Minibinder variants against a Lon proteolytic domain

The target is a bacterial Lon proteolytic domain-containing protein.

Target sequence: MLVEIQALVSSTKFGAGRRMTQGYDQNRASLLIAVLEKRLGLHLAGEDCFVNVAGGIEVDEPAADLGVIAAIASSFRNLQVAPEVALFGEVGLTGEVRGVLQAQARAREAQTLGFKKLILPESNKKGLEKLLGMRVVGVKNLDEAMDAIF

Starting binder sequence: MKTIEVEIIYPKKTSKKDRKRIEKNARSFAEMIAKNGVTDVEVETNLTPSDNFAKAKFKFEVKEDGSVKLIQRD

Co-folded model of the target and the binder:
């Protein structure tokens, strides 16, 4: 299931930035923020980060990681995600983008919903390149993901 | 006046009941942000919509006690 993830990154008034979430695990979000800092050099330590899963649902699957990262990076950089892009993928501690379960079903959902570009783990790309009306972009790490997302 | 803007995208076929849940979610998120002392912001998202999606933009006034009041919906 594709879900909208929203984020706000704002300068904290108090030393260490706070991490607040709705519909996503707060500890997981804190981990992803640390990965963004270490691997992409985003200076998030002094920033409050707020994350929401739109529609009031709970998301507990690894495939949502890349969406959370995209929303946070979008807010921090003040740069919108590219038009008509959908994305999914698990992100590991070294900034690697890991393959996820049911990638074909997720890709077909994106196609049905009218997205024009799908960003996903390179390891999940095989067999999906031929989806009609949608460009499929595999990424191996956060550097490649950021280039594809923005 | 201090405000928070939340824009939620949703499929155009979304039911009236689900649209009410979307508004409640937007309010809850705005309230979380406001109660942590942040105002005059607009949130960002991991998606930009296709033609099959509608948008709802909610603008909330932030009250002195940290609660929020919906003042505009587009």
């Amino acid at each position: 299931m594709l879900v909208e993830i929203q984020a706000l990154v704002s300068s904290t008034k108090f030393g260490a930035g706070r991490r607040m979430t709705q519909g996503y695990d707060q500890n997981r979000a804190s981990l992803l923020i640390a990965v963004l800092e270490k691997r992409l050099g985003l200076h998030l330590a002094g920033e409050d980060c707020f994350v929401n899963v739109a529609g009031g649902i709970e998301v507990d699957e690894p495939a949502a990681d890349l969406g959370v990262i995209a929303a946070i990076a979008s807010s921090f950089r003040n740069l919108q995600v590219a038009p008509e892009v959908a994305l999914f993928g698990e992100v590991g501690l070294t900034g690697e983008v890991r393959g996820v379960l049911q990638a074909q079903a997720r890709a077909r959902e994106a196609q049905t919903l009218g997205f024009k570009k799908l960003i996903l783990p390179e390891s999940n790309k095989k067999g999906l390149e031929k989806l009609l009306g949608m460009r499929v972009v595999g990424v191996k790490n956060l550097d490649e993901a950021m280039d594809a997302i923005f | 006046m201090k405000t928070i803007e939340v824009e939620i995208i949703y499929p155009k076929k979304t039911s009236k009941k689900d649209r009410k849940r979307i508004e409640k979610n937007a309010r809850s998120f705005a309230e979380m942000i406001a109660k942590n002392g942040v105002t005059d912001v607009e949130v960002e998202t991991n998606l930009t919509p296709s033609d099959n999606f509608a948008k709802a933009k909610f603008k909330f006034e932030v009250k002195e006690d940290g609660s929020v009041k919906l003042i505009q919906r587009d």

All structures and binding changes here are computational predictions, and none is confirmed by measurement.

Say we put Asn25Gln+Thr45Asp into the binder: is the prediction a gain, a loss or no real change in binding? A loss. Binder Asn25, in the first helix, hydrogen-bonds to target Asn52 and the backbone of Val53 and Gly55, and lies against Ala54, Gly55 and Gly56. Glutamine keeps only the Ala54 contact and adds a backbone bond to target Gln22. In the binder's loop, Asp45 gives up threonine's bonds to target Glu4 and Ile5. Either substitution could be costly.

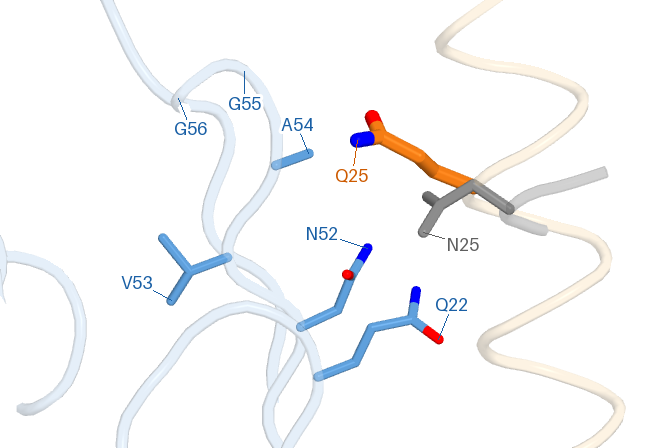
Binder Asn25Gln near target Gln22 and Asn52 to Gly56, with the old side chain gray, the new one orange and target residues blue. Only one of the repeated predictions is pictured each time, with dashes for its possible hydrogen bonds; some don't hold up in repeat predictions, and the text doesn't count them.

What verdict describes the predicted binding consequence of Asn25His? Decline. Histidine still bonds to target Asn52 and Val53 and adds bonds to Gln22, but it loses the bond to Gly55 and the packing against Ala54 and Gly55. The ring probably fits this stretch of backbone less closely than a small amide does.

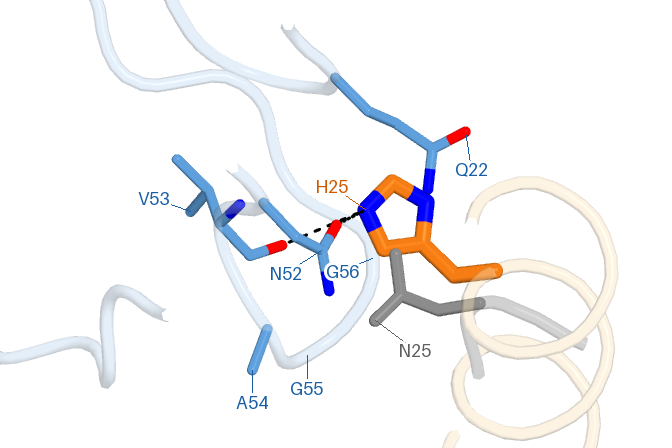
Binder Asn25His near target Gln22 and Asn52 to Gly56.

How is binding expected to shift, if at all, with Asn25Gln alone? It shifts downward. The bonds to target Asn52, Val53 and Gly55 vanish again, and binder Arg21 also lets go of Gly55. Glutamine offers the same amide as asparagine, so its extra carbon likely carries that group out of position.

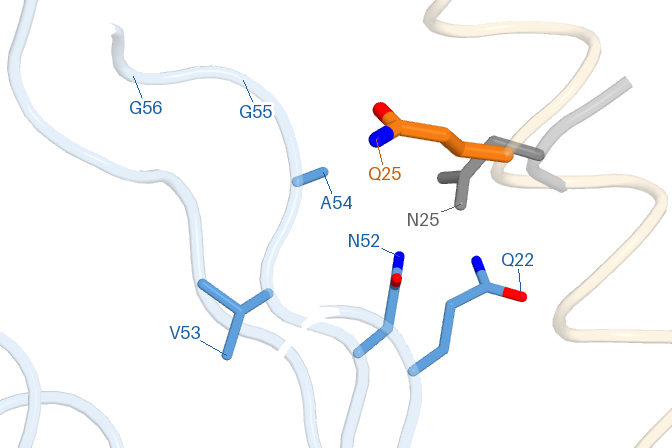
Binder Asn25Gln near target Gln22 and Asn52 to Gly56.

Does Phe29Gln+Glu44Arg make the binder stick better in the model? No, it makes predicted binding much worse. Phe29, on the binder's helix, rests on target Phe50, Val51 and Asn52. Glutamine keeps only Asn52 and bonds to Gln6. In the binder's loop, Arg44 bonds to target Asn78 but loses glutamate's backbone pairing with Ala7 and its contacts with Ser74 and Ser75. Lost aromatic packing is a plausible cause, though the two effects cannot be separated.

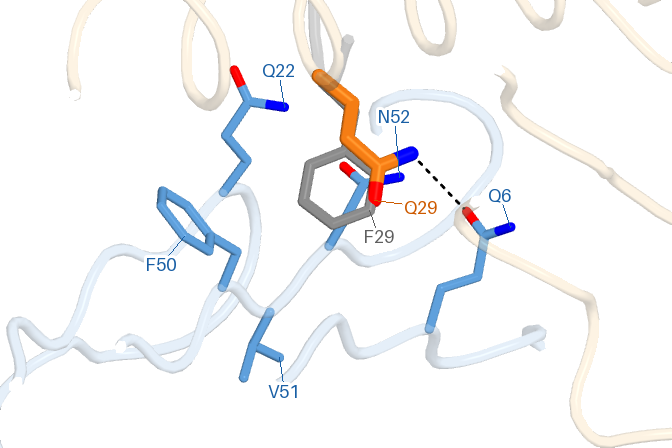
Binder Phe29Gln near target Gln6, Gln22, Phe50, Val51 and Asn52.

Suppose we introduce Leu47Gln: should we expect a gain, a loss or no real change? A predicted gain. Leucine in this binder loop lies against target Glu4 and Phe115. Glutamine instead touches Val81 and hydrogen-bonds to the Val85 backbone, while binder Asn46 gains a backbone pairing with target Val81. A polar tip may suit a site with backbone groups within reach, although other loop contacts are lost. This variant becomes the parent sequence.

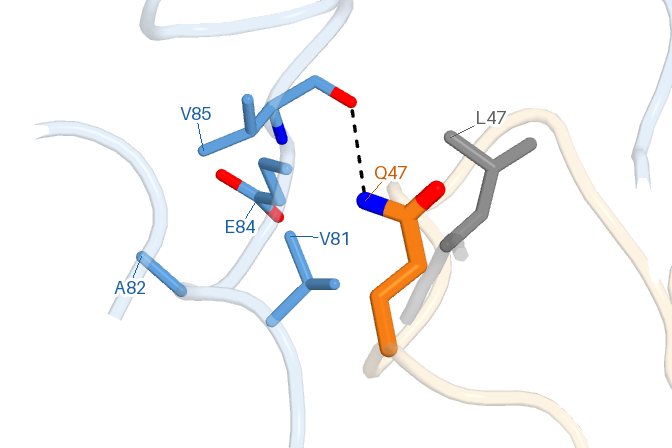
Binder Leu47Gln near target Val81, Ala82, Glu84 and Val85, with the old binder overlaid on the new pose.

What does Glu7Pro+Ile9Thr do to computed binding? Improvement. Both positions lie in the binder's first strand. Proline retains the backbone bond to target Gln6, and threonine replaces isoleucine's packing and backbone bond at target Glu4 with a side-chain hydrogen bond. Binder Phe29 also gains contact with Gln6. A hydroxyl beside the acidic Glu4 may help, as may removing a nearby negative charge, but neither substitution is tested alone. Both join Gln47 in the parent sequence.

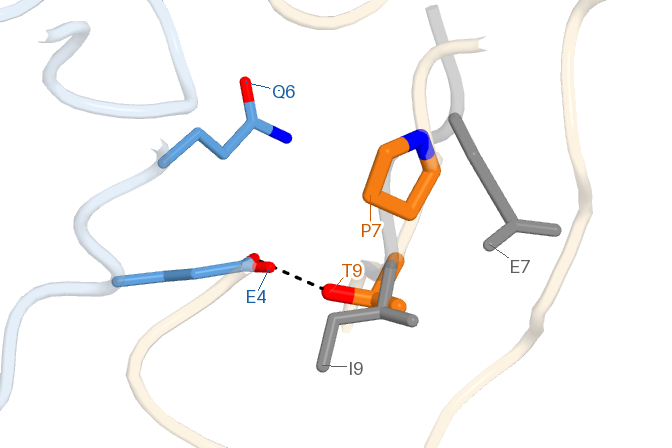
Binder Glu7Pro+Ile9Thr near target Glu4 and Gln6.

Which way, if any, does predicted binding move with Glu44Gln? It stays about level. Glutamine preserves the backbone pairing with target Ala7 and the packing against Ser74 and Ser75. The negative charge appears dispensable when the shape is kept.

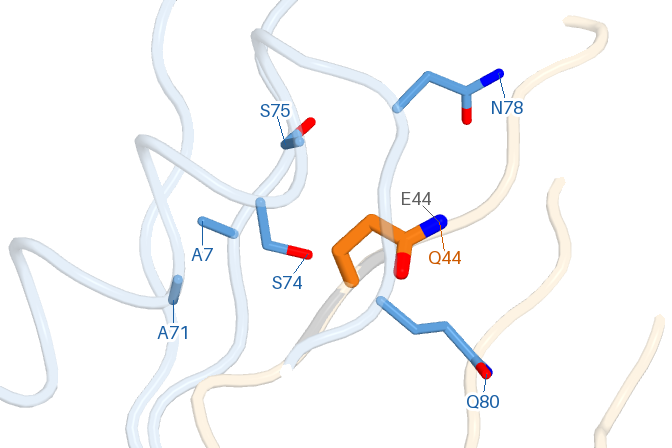
Binder Glu44Gln near target Ala7, Ala71, Ser74, Ser75, Asn78 and Gln80.

Is Ser28Thr+Thr48Tyr predicted to tighten binding? No, binding stays roughly where it was. On the binder's helix, Thr28 bonds to target Gln22 just as serine does. In the loop, Tyr48 abandons threonine's contacts with target Ala82 through Val85 and settles against Glu4 and Phe115. The new packing may offset the lost hydrogen bonds.

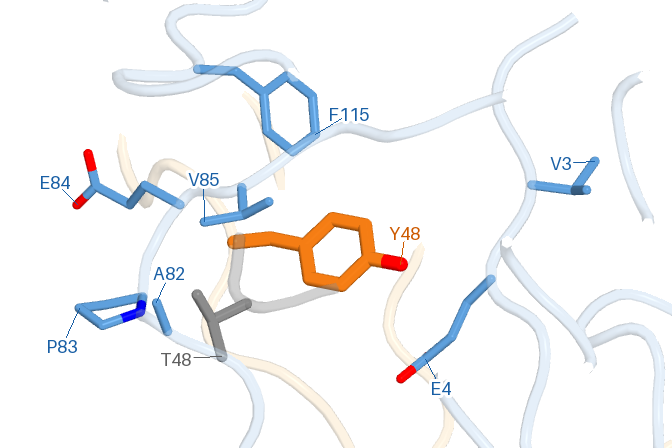
Binder Thr48Tyr near target Val3, Glu4, Ala82 to Val85 and Phe115.

Say the binder carries Phe29Glu+Thr48Leu: gain, loss or no real change? A large predicted loss. The model cannot place this variant on the target with confidence, so its contacts are unknown. Glutamate would put a charge where the binder's ring meets target Phe50 and Val51, and leucine lacks the hydroxyl that threonine offers near target Ala82. The charge is a reasonable suspect, but this pair cannot prove it.

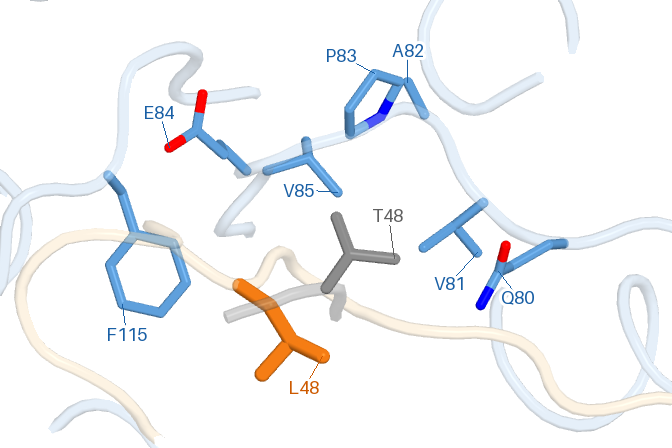
Binder Thr48Leu near target Gln80 to Val85 and Phe115, with the variant overlaid on the parent's pose.

What is the predicted binding consequence of Ser28Thr alone? None. Both side chains have a hydroxyl, and both bond to target Gln22. The added methyl group seems to be tolerated without contributing much.

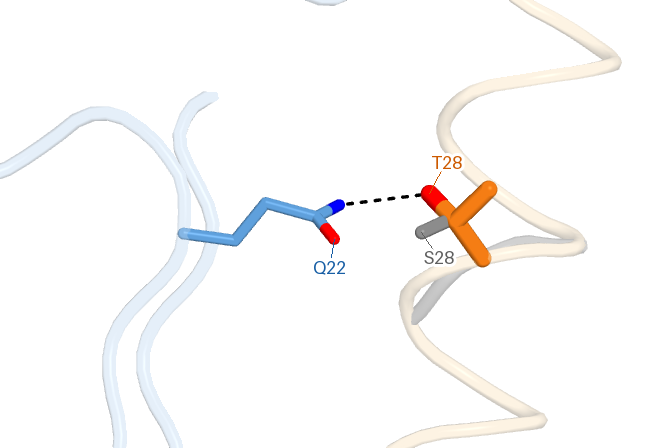
Binder Ser28Thr near target Gln22.

How does modelled binding shift, if at all, with Val6Phe? It shifts sharply downward. Valine, in the binder's first strand, only grazes target Gln6, whereas phenylalanine packs against it. Farther away, binder Gln47 loses contact with target Phe115, and binder Thr48 loses its pairing with Val85. These changes hardly explain so large a drop, though the bulky ring might disturb the binder's own packing.

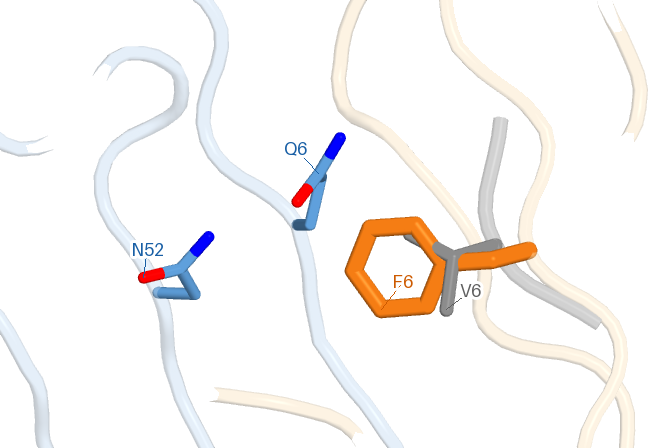
Binder Val6Phe near target Gln6 and Asn52.

Would Phe29Tyr+Asp51Ile give a stronger predicted grip? No, a much weaker one. Tyrosine keeps all of phenylalanine's packing and adds bonds to the backbone of target Leu8 and Phe50. Ile51 removes a binder loop charge close to the similarly charged target Glu84, and makes no lasting contact itself. Both changes sound helpful, yet binder Thr48 loses its backbone pairing with target Glu84 and Val85. Loop disturbance or a crowded tyrosine hydroxyl could be responsible.

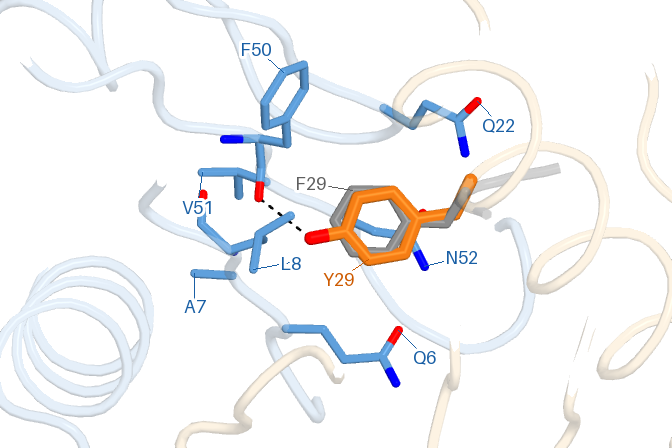
Binder Phe29Tyr near target Gln6, Ala7, Leu8, Gln22 and Phe50 to Asn52.

If we make Asn25Leu, does the model give a gain, a loss or no real change? A large loss. Leucine is close to asparagine in size but has no polar tip. The bonds to target Asn52, Val53 and Gly55 disappear, leaving only glancing contact with Gln22 and Gly56. Together with glutamine and histidine, this suggests that the site needs both hydrogen bonding and a precise reach.

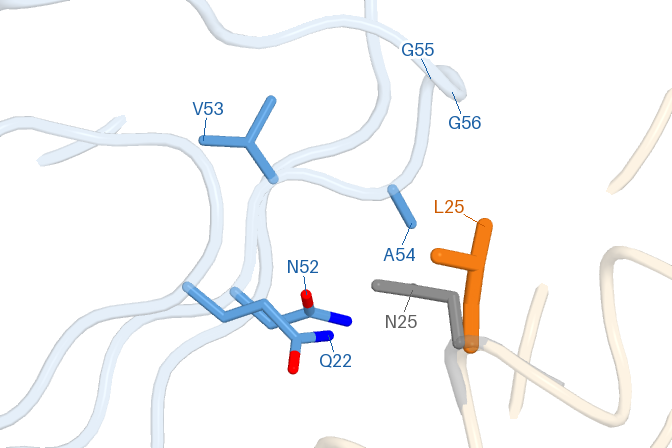
Binder Asn25Leu near target Gln22 and Asn52 to Gly56.

Which word sums up the expected effect of Asn36Tyr on binding? None. At the end of the binder's helix, tyrosine keeps the backbone bond to target Arg18 and the packing against Arg18 and Phe50. It trades asparagine's side-chain bond to Arg18 for contact with Met20, apparently an even exchange.

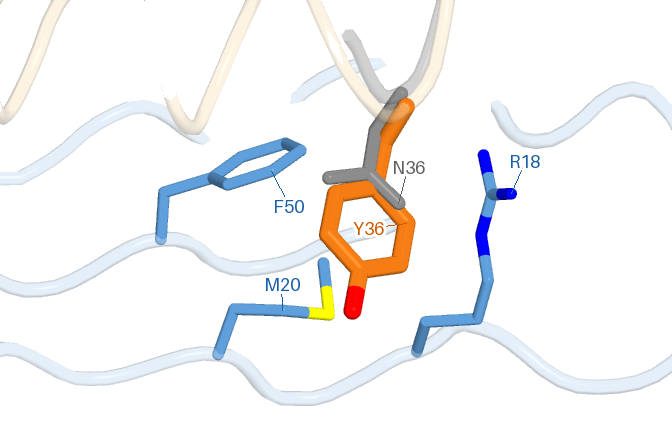
Binder Asn36Tyr near target Arg18, Met20 and Phe50.

Where does predicted binding go with Arg21Tyr? Far downward. Arginine reaches from the binder's helix to bond with the backbone of target Gly55, while tyrosine finds no stable contact. A long, flexible hydrogen-bond donor probably serves this target loop in a way that a rigid ring cannot.

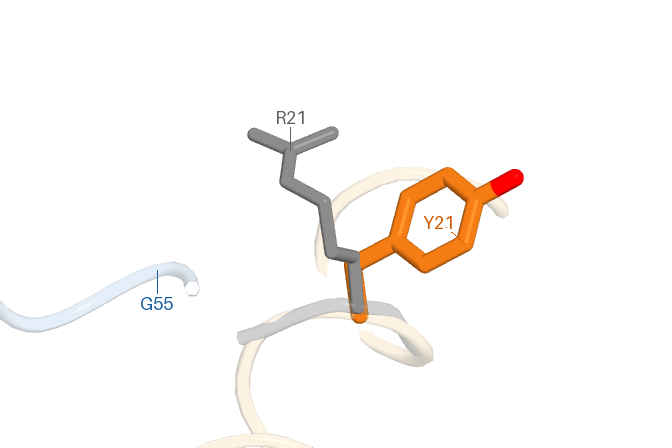
Binder Arg21Tyr near target Gly55.

Does Asn36Tyr+Thr48Asn help the binder stick in the model? No, predicted binding is about the same. Tyr36 again trades a bond to target Arg18 for contact with Met20. Asn48 lies along target Gln80 to Pro83, bonds to the Val81 backbone and keeps the pairing with Glu84, though it loses the bonds to Ala82 and Val85. Since Asn36Tyr alone is neutral, asparagine seems an adequate replacement at binder position 48.

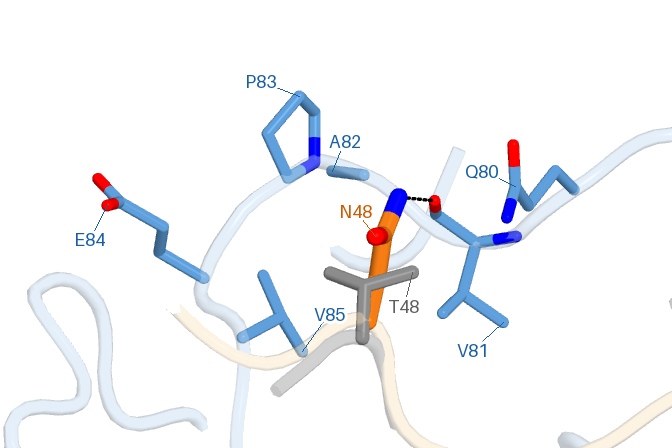
Binder Thr48Asn near target Gln80 to Val85.

The best design overall carries Glu7Pro+Ile9Thr+Leu47Gln. It is predicted to bind far better than the starting binder, with a confidently modelled interface. In this complex, binder Gln47 lies against target Glu4 and Phe115, so its earlier bond to Val85 is an uncertain explanation for its benefit.

Final binder sequence: MKTIEVPITYPKKTSKKDRKRIEKNARSFAEMIAKNGVTDVEVETNQTPSDNFAKAKFKFEVKEDGSVKLIQRD

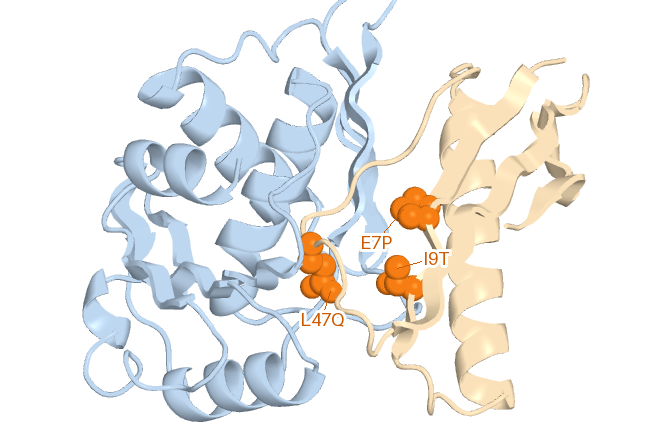
The whole final complex, with the target pale blue, the binder pale orange and side chains that differ from the start as orange spheres.

Against this target, the predictions favor a binder helix with Asn25 and Arg21 hydrogen-bonding to the target's Asn52 to Gly55 stretch, and with Phe29, Met32 and Ile33 covering the hydrophobic surface around target Phe50. They also favor Pro7 and Thr9 together beside target Gln6 and Glu4, glutamine at binder position 47, and a binder loop whose residues 44 to 46 bond to the target strand at Glu4 to Ala7. There is room for serine or threonine at binder position 28, asparagine or tyrosine at 36, glutamate or glutamine at 44, and, judging from paired substitutions, asparagine or tyrosine in place of Thr48.

The predictions argue against longer, bulkier or nonpolar replacements for binder Asn25, tyrosine at 21 and phenylalanine at 6. Binder Phe29 is safest kept, since every variant that changes it fares much worse in the model, although each also carries a second substitution.